User: The target is bacterial 2-amino-4-hydroxy-6-hydroxymethyldihydropteridine pyrophosphokinase.

Target sequence: MQVITVLSLGSNIGDRLNYLNLSKTAIYNLIGPIQFSSNIYETEPWGIDNQDSYLNQVISVLTILTPNELLENIHQIEKDFGRIREIHYGPRTIDIDILYYGKRIINNENLIIPHPHIQKRRFILVPLSEILPQMHHPLLKKTNQKLLDDVKDDGKVTKWQP

Starting minibinder sequence: MSLDQILTDEQIRTFEIAGFLFFRNRLRQMGITFTADDFQKLIDKVMEEMLGGRKKITYKELLDVYTEVHKRLFGVEDASELLEHLEKFS

The two are predicted to dock like this:
Amino acid sequence: MQVITVLSLGSNIGDRLNYLNLSKTAIYNLIGPIQFSSNIYETEPWGIDNQDSYLNQVISVLTILTPNELLENIHQIEKDFGRIREIHYGPRTIDIDILYYGKRIINNENLIIPHPHIQKRRFILVPLSEILPQMHHPLLKKTNQKLLDDVKDDGKVTKWQP
Amino acid sequence: MSLDQILTDEQIRTFEIAGFLFFRNRLRQMGITFTADDFQKLIDKVMEEMLGGRKKITYKELLDVYTEVHKRLFGVEDASELLEHLEKFS
């Protein structure tokens, strides 16, 4: 049975644009066809550490994988990107987070869906609301657009132009 | 990208990820498991054989290495799909 899963992609080191595009190739190959892709946005990382800016993108993907299989394939993609010829970067060349898996609510030790920080992060909500403004968060019962309208994060999220 | 352009280490890494994804996906469709370690061993061997361990290589030299890897994995099959795939990331 096919389900729409929504993924957040991020890269903040090295060849960031190409790493986002390569991760979408790996996602297509291992997880399923991409239905929608947001624009790419440049953002600063949430938190206290001063790091290079992120390039962020949200995509929706049609998959037959279970939530656990999806997570396993995501970890494999992240591992593969970190393992190929480590020159100056650790295993965090690409970050892939599961935002939604259909309307499922999962909260266990290894997997929390919907992602717990969707409503708190402009860098998620801007691209998410671009492609899926009317989709409801299954726990919060608000559309992604409403979550964006309500977010308190004032972080700068700028459409990326190469 | 110019064929005689010398690639940076970052560009080489990007092409290595791209090549790995292409080869793994094609082999997976044939029922063959191909890991990142398998790829790294093969690409390092072919680079040593063809380029003698040089660190500065041109885009053409990189494409020639990947064409040879393609030949070793798939025989005399046309490498045009591989080359189109790599060009997307140049």
């Amino acid at each position: 049975m096919q389900v729409i899963t929504v993924l957040s992609l991020g890269s903040n080191i090295g060849d960031r644009l190409n790493y986002l595009n390569l991760s979408k190739t790996a996602i297509y190959n291992l997880i399923g066809p991409i239905q929608f892709s947001s624009n790419i946005y440049e953002t600063e990382p949430w938190g206290i550490d001063n790091q290079d800016s992120y390039l962020n993108q949200v995509i929706s993907v049609l998959t037959i994988l279970t939530p656990n299989e999806l997570l396993e394939n995501i970890h494999q993609i992240e591992k593969d990107f970190g393992r190929i010829r480590e020159i100056h970067y650790g295993p965090r060349t690409i970050d892939i987070d599961i935002l939604y898996y259909g309307k499922r609510i999962i909260n266990n030790e290894n997997l929390i869906i919907p992602h717990p920080h969707i409503q708190k992060r402009r860098f998620i909500l801007v691209p998410l609301s671009e492609i899926l403004p009317q989709m409801h968060h299954p726990l919060l019962k608000k559309t992604n657009q409403k979550l964006l309208d309500d977010v308190k994060d004032d972080g700068k999220v700028t459409k990326w132009q190469p | 990208m110019s064929l005689d352009q010398i690639l940076t280490d970052e560009q080489i890494r990007t092409f290595e990820i791209a090549g790995f994804l292409f080869f793994r996906n094609r082999l997976r469709q044939m029922g063959i498991t191909f890991t990142a370690d398998d790829f790294q061993k093969l690409i390092d061997k072919v680079m040593e054989e063809m380029l003698g361990g040089r660190k500065k290589i041109t885009y053409k030299e990189l494409l020639d290495v990947y064409t040879e890897v393609h030949k070793r994995l798939f025989g005399v099959e046309d490498a045009s799909e591989l080359l189109e795939h790599l060009e997307k990331f140049s």

Every structure and binding effect discussed here is computed, not measured.

What happens if the binder changes T to V at position 14 and Q to M at position 40?

Reply: The predicted effect is positive, and this variant becomes the reference. T14 hydrogen-bonds to the target's D15 and touches N18, whereas valine gives up the bond and nestles against D15, N18 and Y19. Methionine lies along the target's I84 and R85, which glutamine only grazes. Better nonpolar contact is a plausible cause, though neither substitution is tested alone.

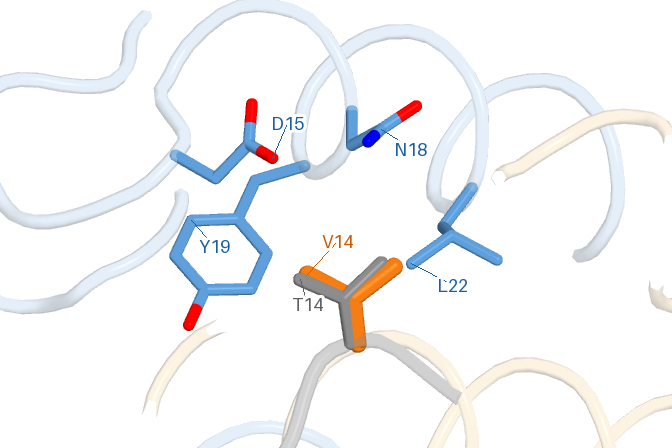
T to V at position 14, with the old side chain gray, the new one orange, and target D15, N18, Y19 and L22 blue. Dashes in these pictures mark polar contacts in a single prediction; only those that persist from model to model count as bonds in the text.

User: What about A to D at position 18 with M to I at position 40?

Reply: The pair is predicted to be strongly deleterious. Alanine scarcely reaches the target's L22, while aspartate presses a charge against that nonpolar side chain, probably at a cost. Isoleucine keeps target I84 but trades R85 for R83 and I87. The binder's F89 also loses hold of target N18 and N21.

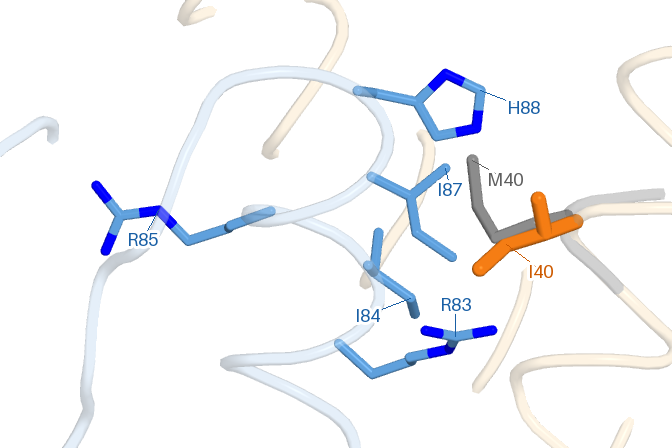
M to I at position 40, beside target R83, I84, R85 and I87.

User: And V to L at position 14, M to E at position 40 and D to N at position 44?

Reply: The predicted effect is strongly negative. Leucine meets the same target residues as valine. Glutamate replaces methionine's packing against target I84 and R85 with a hydrogen bond to the R85 backbone, and asparagine forfeits the salt bridge from binder D44 to that arginine. A looser grip on this target loop may be responsible.

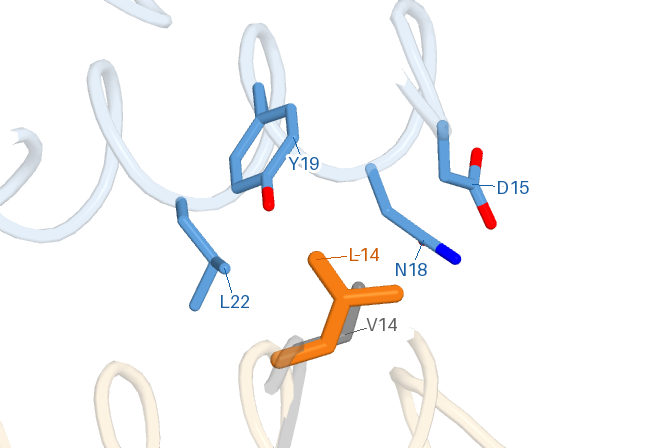
V to L at position 14, among target D15, N18, Y19 and L22.

User: How does the binder fare with R to V at position 13, I to L at position 17 and N to Q at position 25?

Reply: This variant is predicted to be deleterious. Valine retains arginine's contact with target R85 and adds H88 and Y89, while positions 17 and 25 keep their partners. The binder's E16 gains a hydrogen bond to target H88 but loses its salt bridge to R85, which may outweigh the additions.

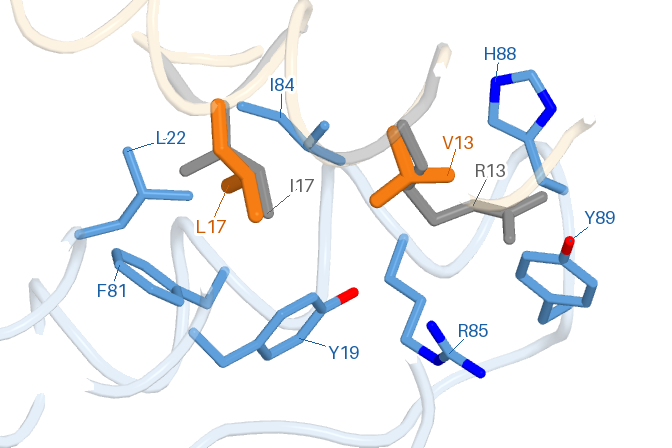
R to V at position 13 and I to L at position 17, with target Y19, F81, R85, H88 and Y89.

User: Suppose we change E to R at position 10 and R to L at position 24?

Reply: A large negative effect is predicted. E10 hydrogen-bonds to the target's Y19 and D15 backbone, and arginine, which lacks an accepting carboxylate, makes neither bond. Leucine has no lasting target contact, so R24's salt bridge to target D80 and its contact with L30 vanish. Both substitutions remove what look like polar anchors.

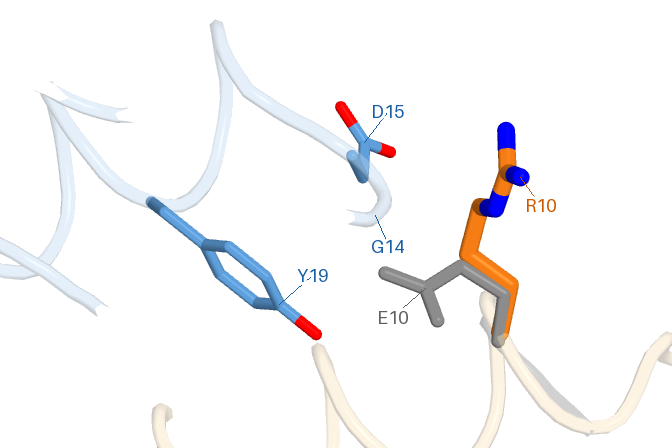
E to R at position 10, near target G14, D15 and Y19.

User: What comes of E to Y at position 10 with F to N at position 89?

Reply: Together they are predicted to be highly deleterious. Tyrosine touches only target G14, again without glutamate's hydrogen bonds. The binder's F89 covers target N18, N21 and L22 and bonds to N18 through its backbone, but the smaller, polar asparagine retains only L22. Either loss could account for the decline.

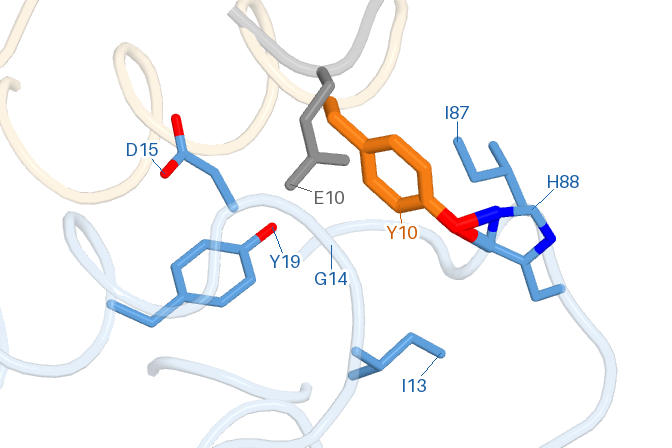
E to Y at position 10, with target G14, D15, Y19, I87 and H88.

User: How about F to M at position 20 and L to F at position 21?

Reply: The predicted effect is negative, and by a wide margin. Methionine stays against target D80 but loses the ring's contact with I84. At position 21, phenylalanine keeps target L22, A26 and F81 while exchanging T25 for D80. All these binder side chains are hydrophobic, so shape probably matters here as well as greasiness.

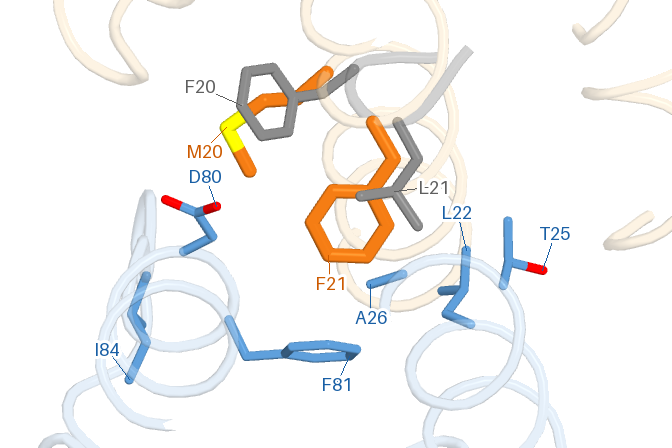
F to M at position 20 and L to F at position 21, facing target L22, T25, D80, F81 and I84.

User: What of R to K at position 13, Y to L at position 66 and H to F at position 85?

Reply: The combination is predicted to be beneficial, and all three pass into the new reference. In the previous reference, R13 merely rests against target R85. Lysine fits among target Y19, R85, I87 and T93 and hydrogen-bonds to the backbone of F81, I84 and R85, as suits an ammonium group among carbonyls. The binder's F85 settles onto target T25, which histidine hardly reaches, and position 66 has no stable target contact either way. Lysine is a tempting explanation, but its contribution is not isolated.

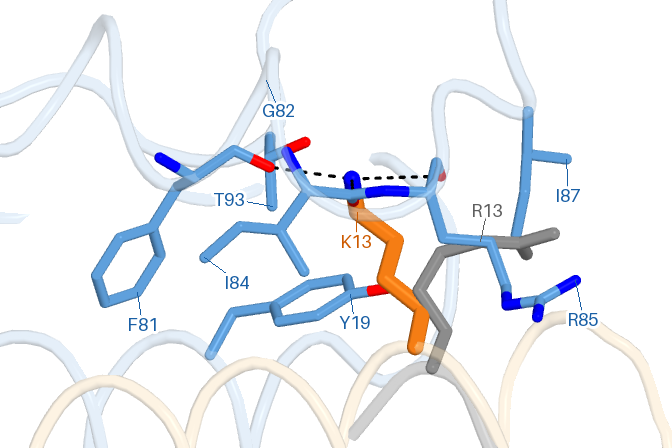
R to K at position 13, amid target Y19, F81, I84, R85, I87 and T93.

User: From there, what do F to I at position 20, R to Q at position 24 and M to I at position 47 do?

Reply: Their predicted effect is sharply negative. I20 keeps target I84 but lets go of D80, and neutral glutamine loses both the salt bridge to D80 and the contact with target L30. Position 47 only skims target R85 before and after. The weakened hold around D80 seems the likeliest cause.

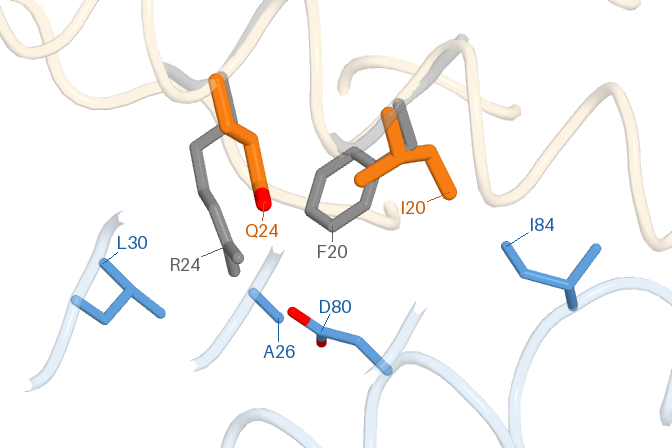
F to I at position 20 and R to Q at position 24, with target A26, L30, D80 and I84.

User: And E to N at position 10, E to K at position 16 and L to I at position 21?

Reply: This set is predicted to be neutral, so the reference stands. Asparagine drops the hydrogen bonds to target Y19 and H88, lysine gives up the salt bridge to target R85, and isoleucine keeps target L22, T25 and F81 but not A26. The contacts do not explain why these losses cost so little.

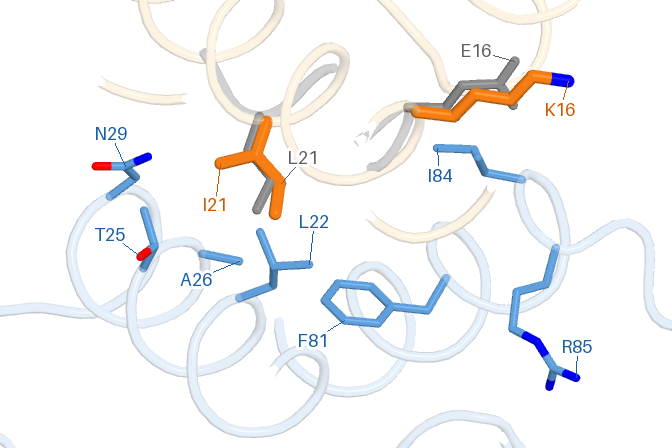
E to K at position 16 and L to I at position 21, opposite target L22, T25, F81, I84 and R85.

User: What follows from V to I at position 14, R to K at position 28 and M to Q at position 40?

Reply: The predicted effect is negligible, and none is carried forward. Isoleucine adds target L22 to valine's partners. Lysine preserves the hydrogen bond to the target's N29 backbone but leaves L30, and glutamine swaps contact with target I84 for a bond to the R85 backbone. Small gains and losses may cancel.

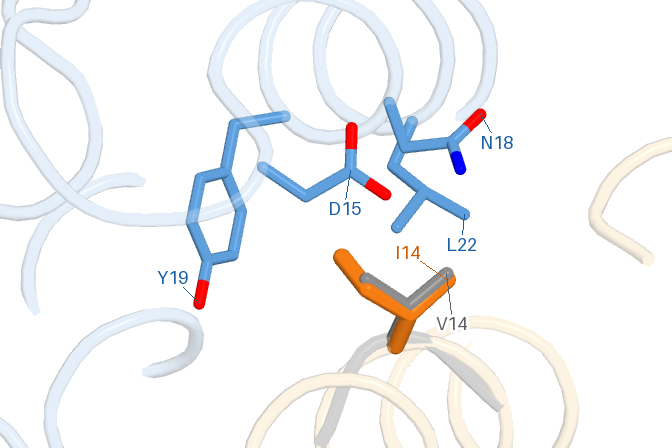
V to I at position 14, beside target D15, N18, Y19 and L22.

User: What if we change K to H at position 13, N to G at position 25 and M to Q at position 40?

Reply: That is predicted to be deleterious. Histidine bonds to target Y19 and the backbone of F81 and I84, but loses I87, T93 and the R85 backbone bond. Glycine nearly abandons target N29 and may destabilize the binder's helix. Glutamine again bonds to the target's R85 backbone, this time losing both R83 and I84. Its presence in a neutral variant points tentatively to the other substitutions.

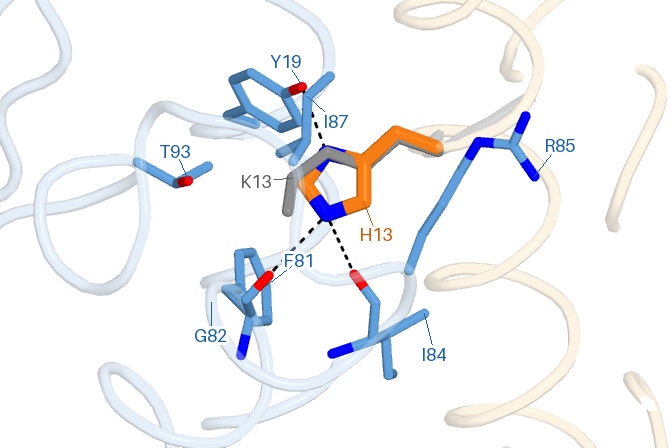
K to H at position 13, with target Y19, F81, I84, R85, I87 and T93.

User: How do V to I at position 14, M to K at position 47 and V to A at position 65 compare?

Reply: They are predicted to be neutral, leaving the reference unchanged. Isoleucine once more reaches target L22. Lysine puts a positive charge near target R85, which methionine only brushes, and repulsion might offset the added packing. Neither residue at position 65 consistently meets the target.

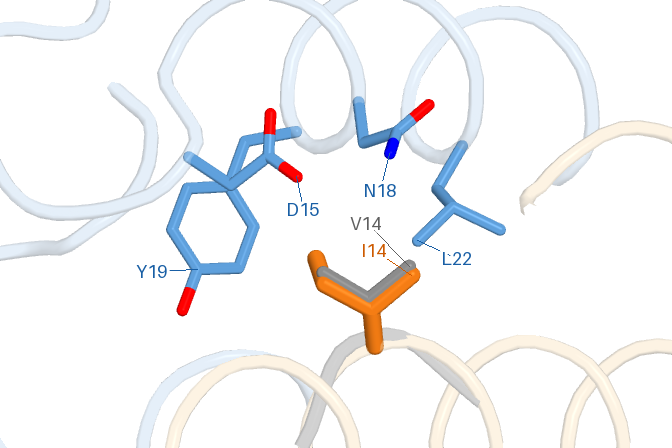
V to I at position 14, shown against target D15, N18, Y19 and L22.

User: What about E to D at position 10, R to F at position 24 and A to L at position 36?

Reply: Here the predicted effect is negative. The shorter aspartate still bonds to target Y19 and gains the D15 backbone, but loses I87 and H88 and sits near D15's like charge. Phenylalanine keeps target L30 yet cannot form the salt bridge to D80. Leucine touches the same residues as alanine, so poorer charge pairing is a reasonable suspect.

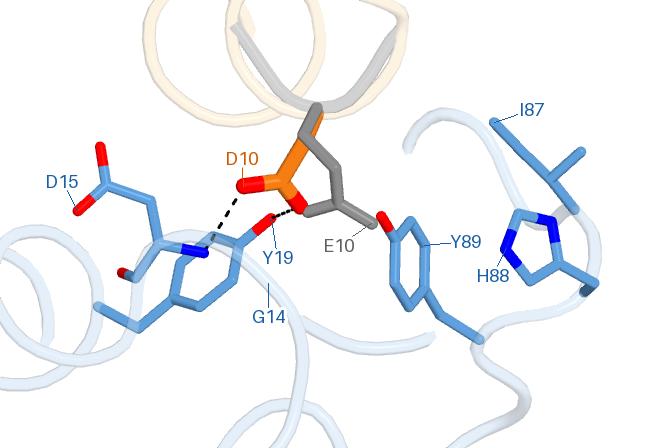
E to D at position 10, near target G14, D15, Y19, I87 and H88.

User: And D to V at position 9 with K to D at position 13?

Reply: The variant is predicted to be deleterious. Valine loses D9's contact with target I87. Aspartate at position 13 touches only target R85 and cannot donate lysine's hydrogen bonds to the backbone, a likely drawback. The binder's E10 also loses its bonds to target Y19 and H88.

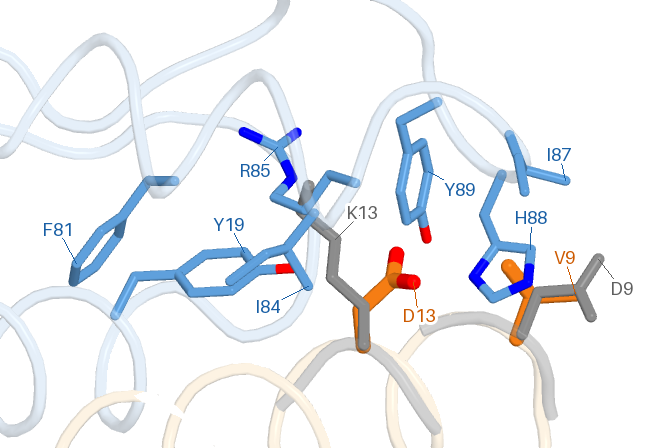
D to V at position 9 and K to D at position 13, with target Y19, F81, I84, R85 and I87.

User: Which design is best overall?

Reply: It is the reference carrying V14, M40, K13, L66 and F85. Its modelled interface is confident, and the predicted effect relative to the start is strongly positive.

Final sequence: MSLDQILTDEQIKVFEIAGFLFFRNRLRQMGITFTADDFMKLIDKVMEEMLGGRKKITYKELLDVLTEVHKRLFGVEDASELLEFLEKFS

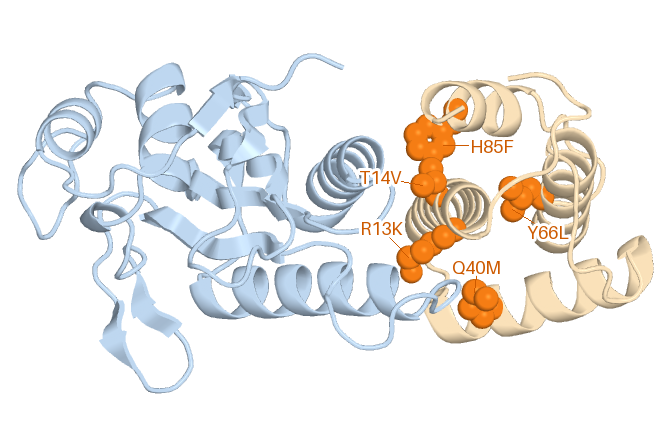
The whole final complex, with the target pale blue, the binder pale orange, and side chains that differ from the start as orange spheres.

User: What does this target want from a binder?

Reply: The predictions favor a first helix with a nonpolar face: a β-branched residue at position 14, then I17, F20 and an aliphatic residue at 21, together covering target Y19, L22, F81 and I84. Around it, they favor lysine at 13 to donate hydrogen bonds to the target backbone, arginine at 24 to pair with target D80, and glutamate at 10, although asparagine is tolerated there in one combination. On the other helices, the best design sets M40 against the target's R83 and I84, and aromatic F85 and F89 against the target helix running through N18 and T25.

The predictions argue against aspartate at binder positions 13 or 18, arginine or tyrosine at 10, an uncharged residue at 24, a ring at 21, and losing the rings at 20 or 89. Because every variant combines substitutions, each of these preferences remains an inference.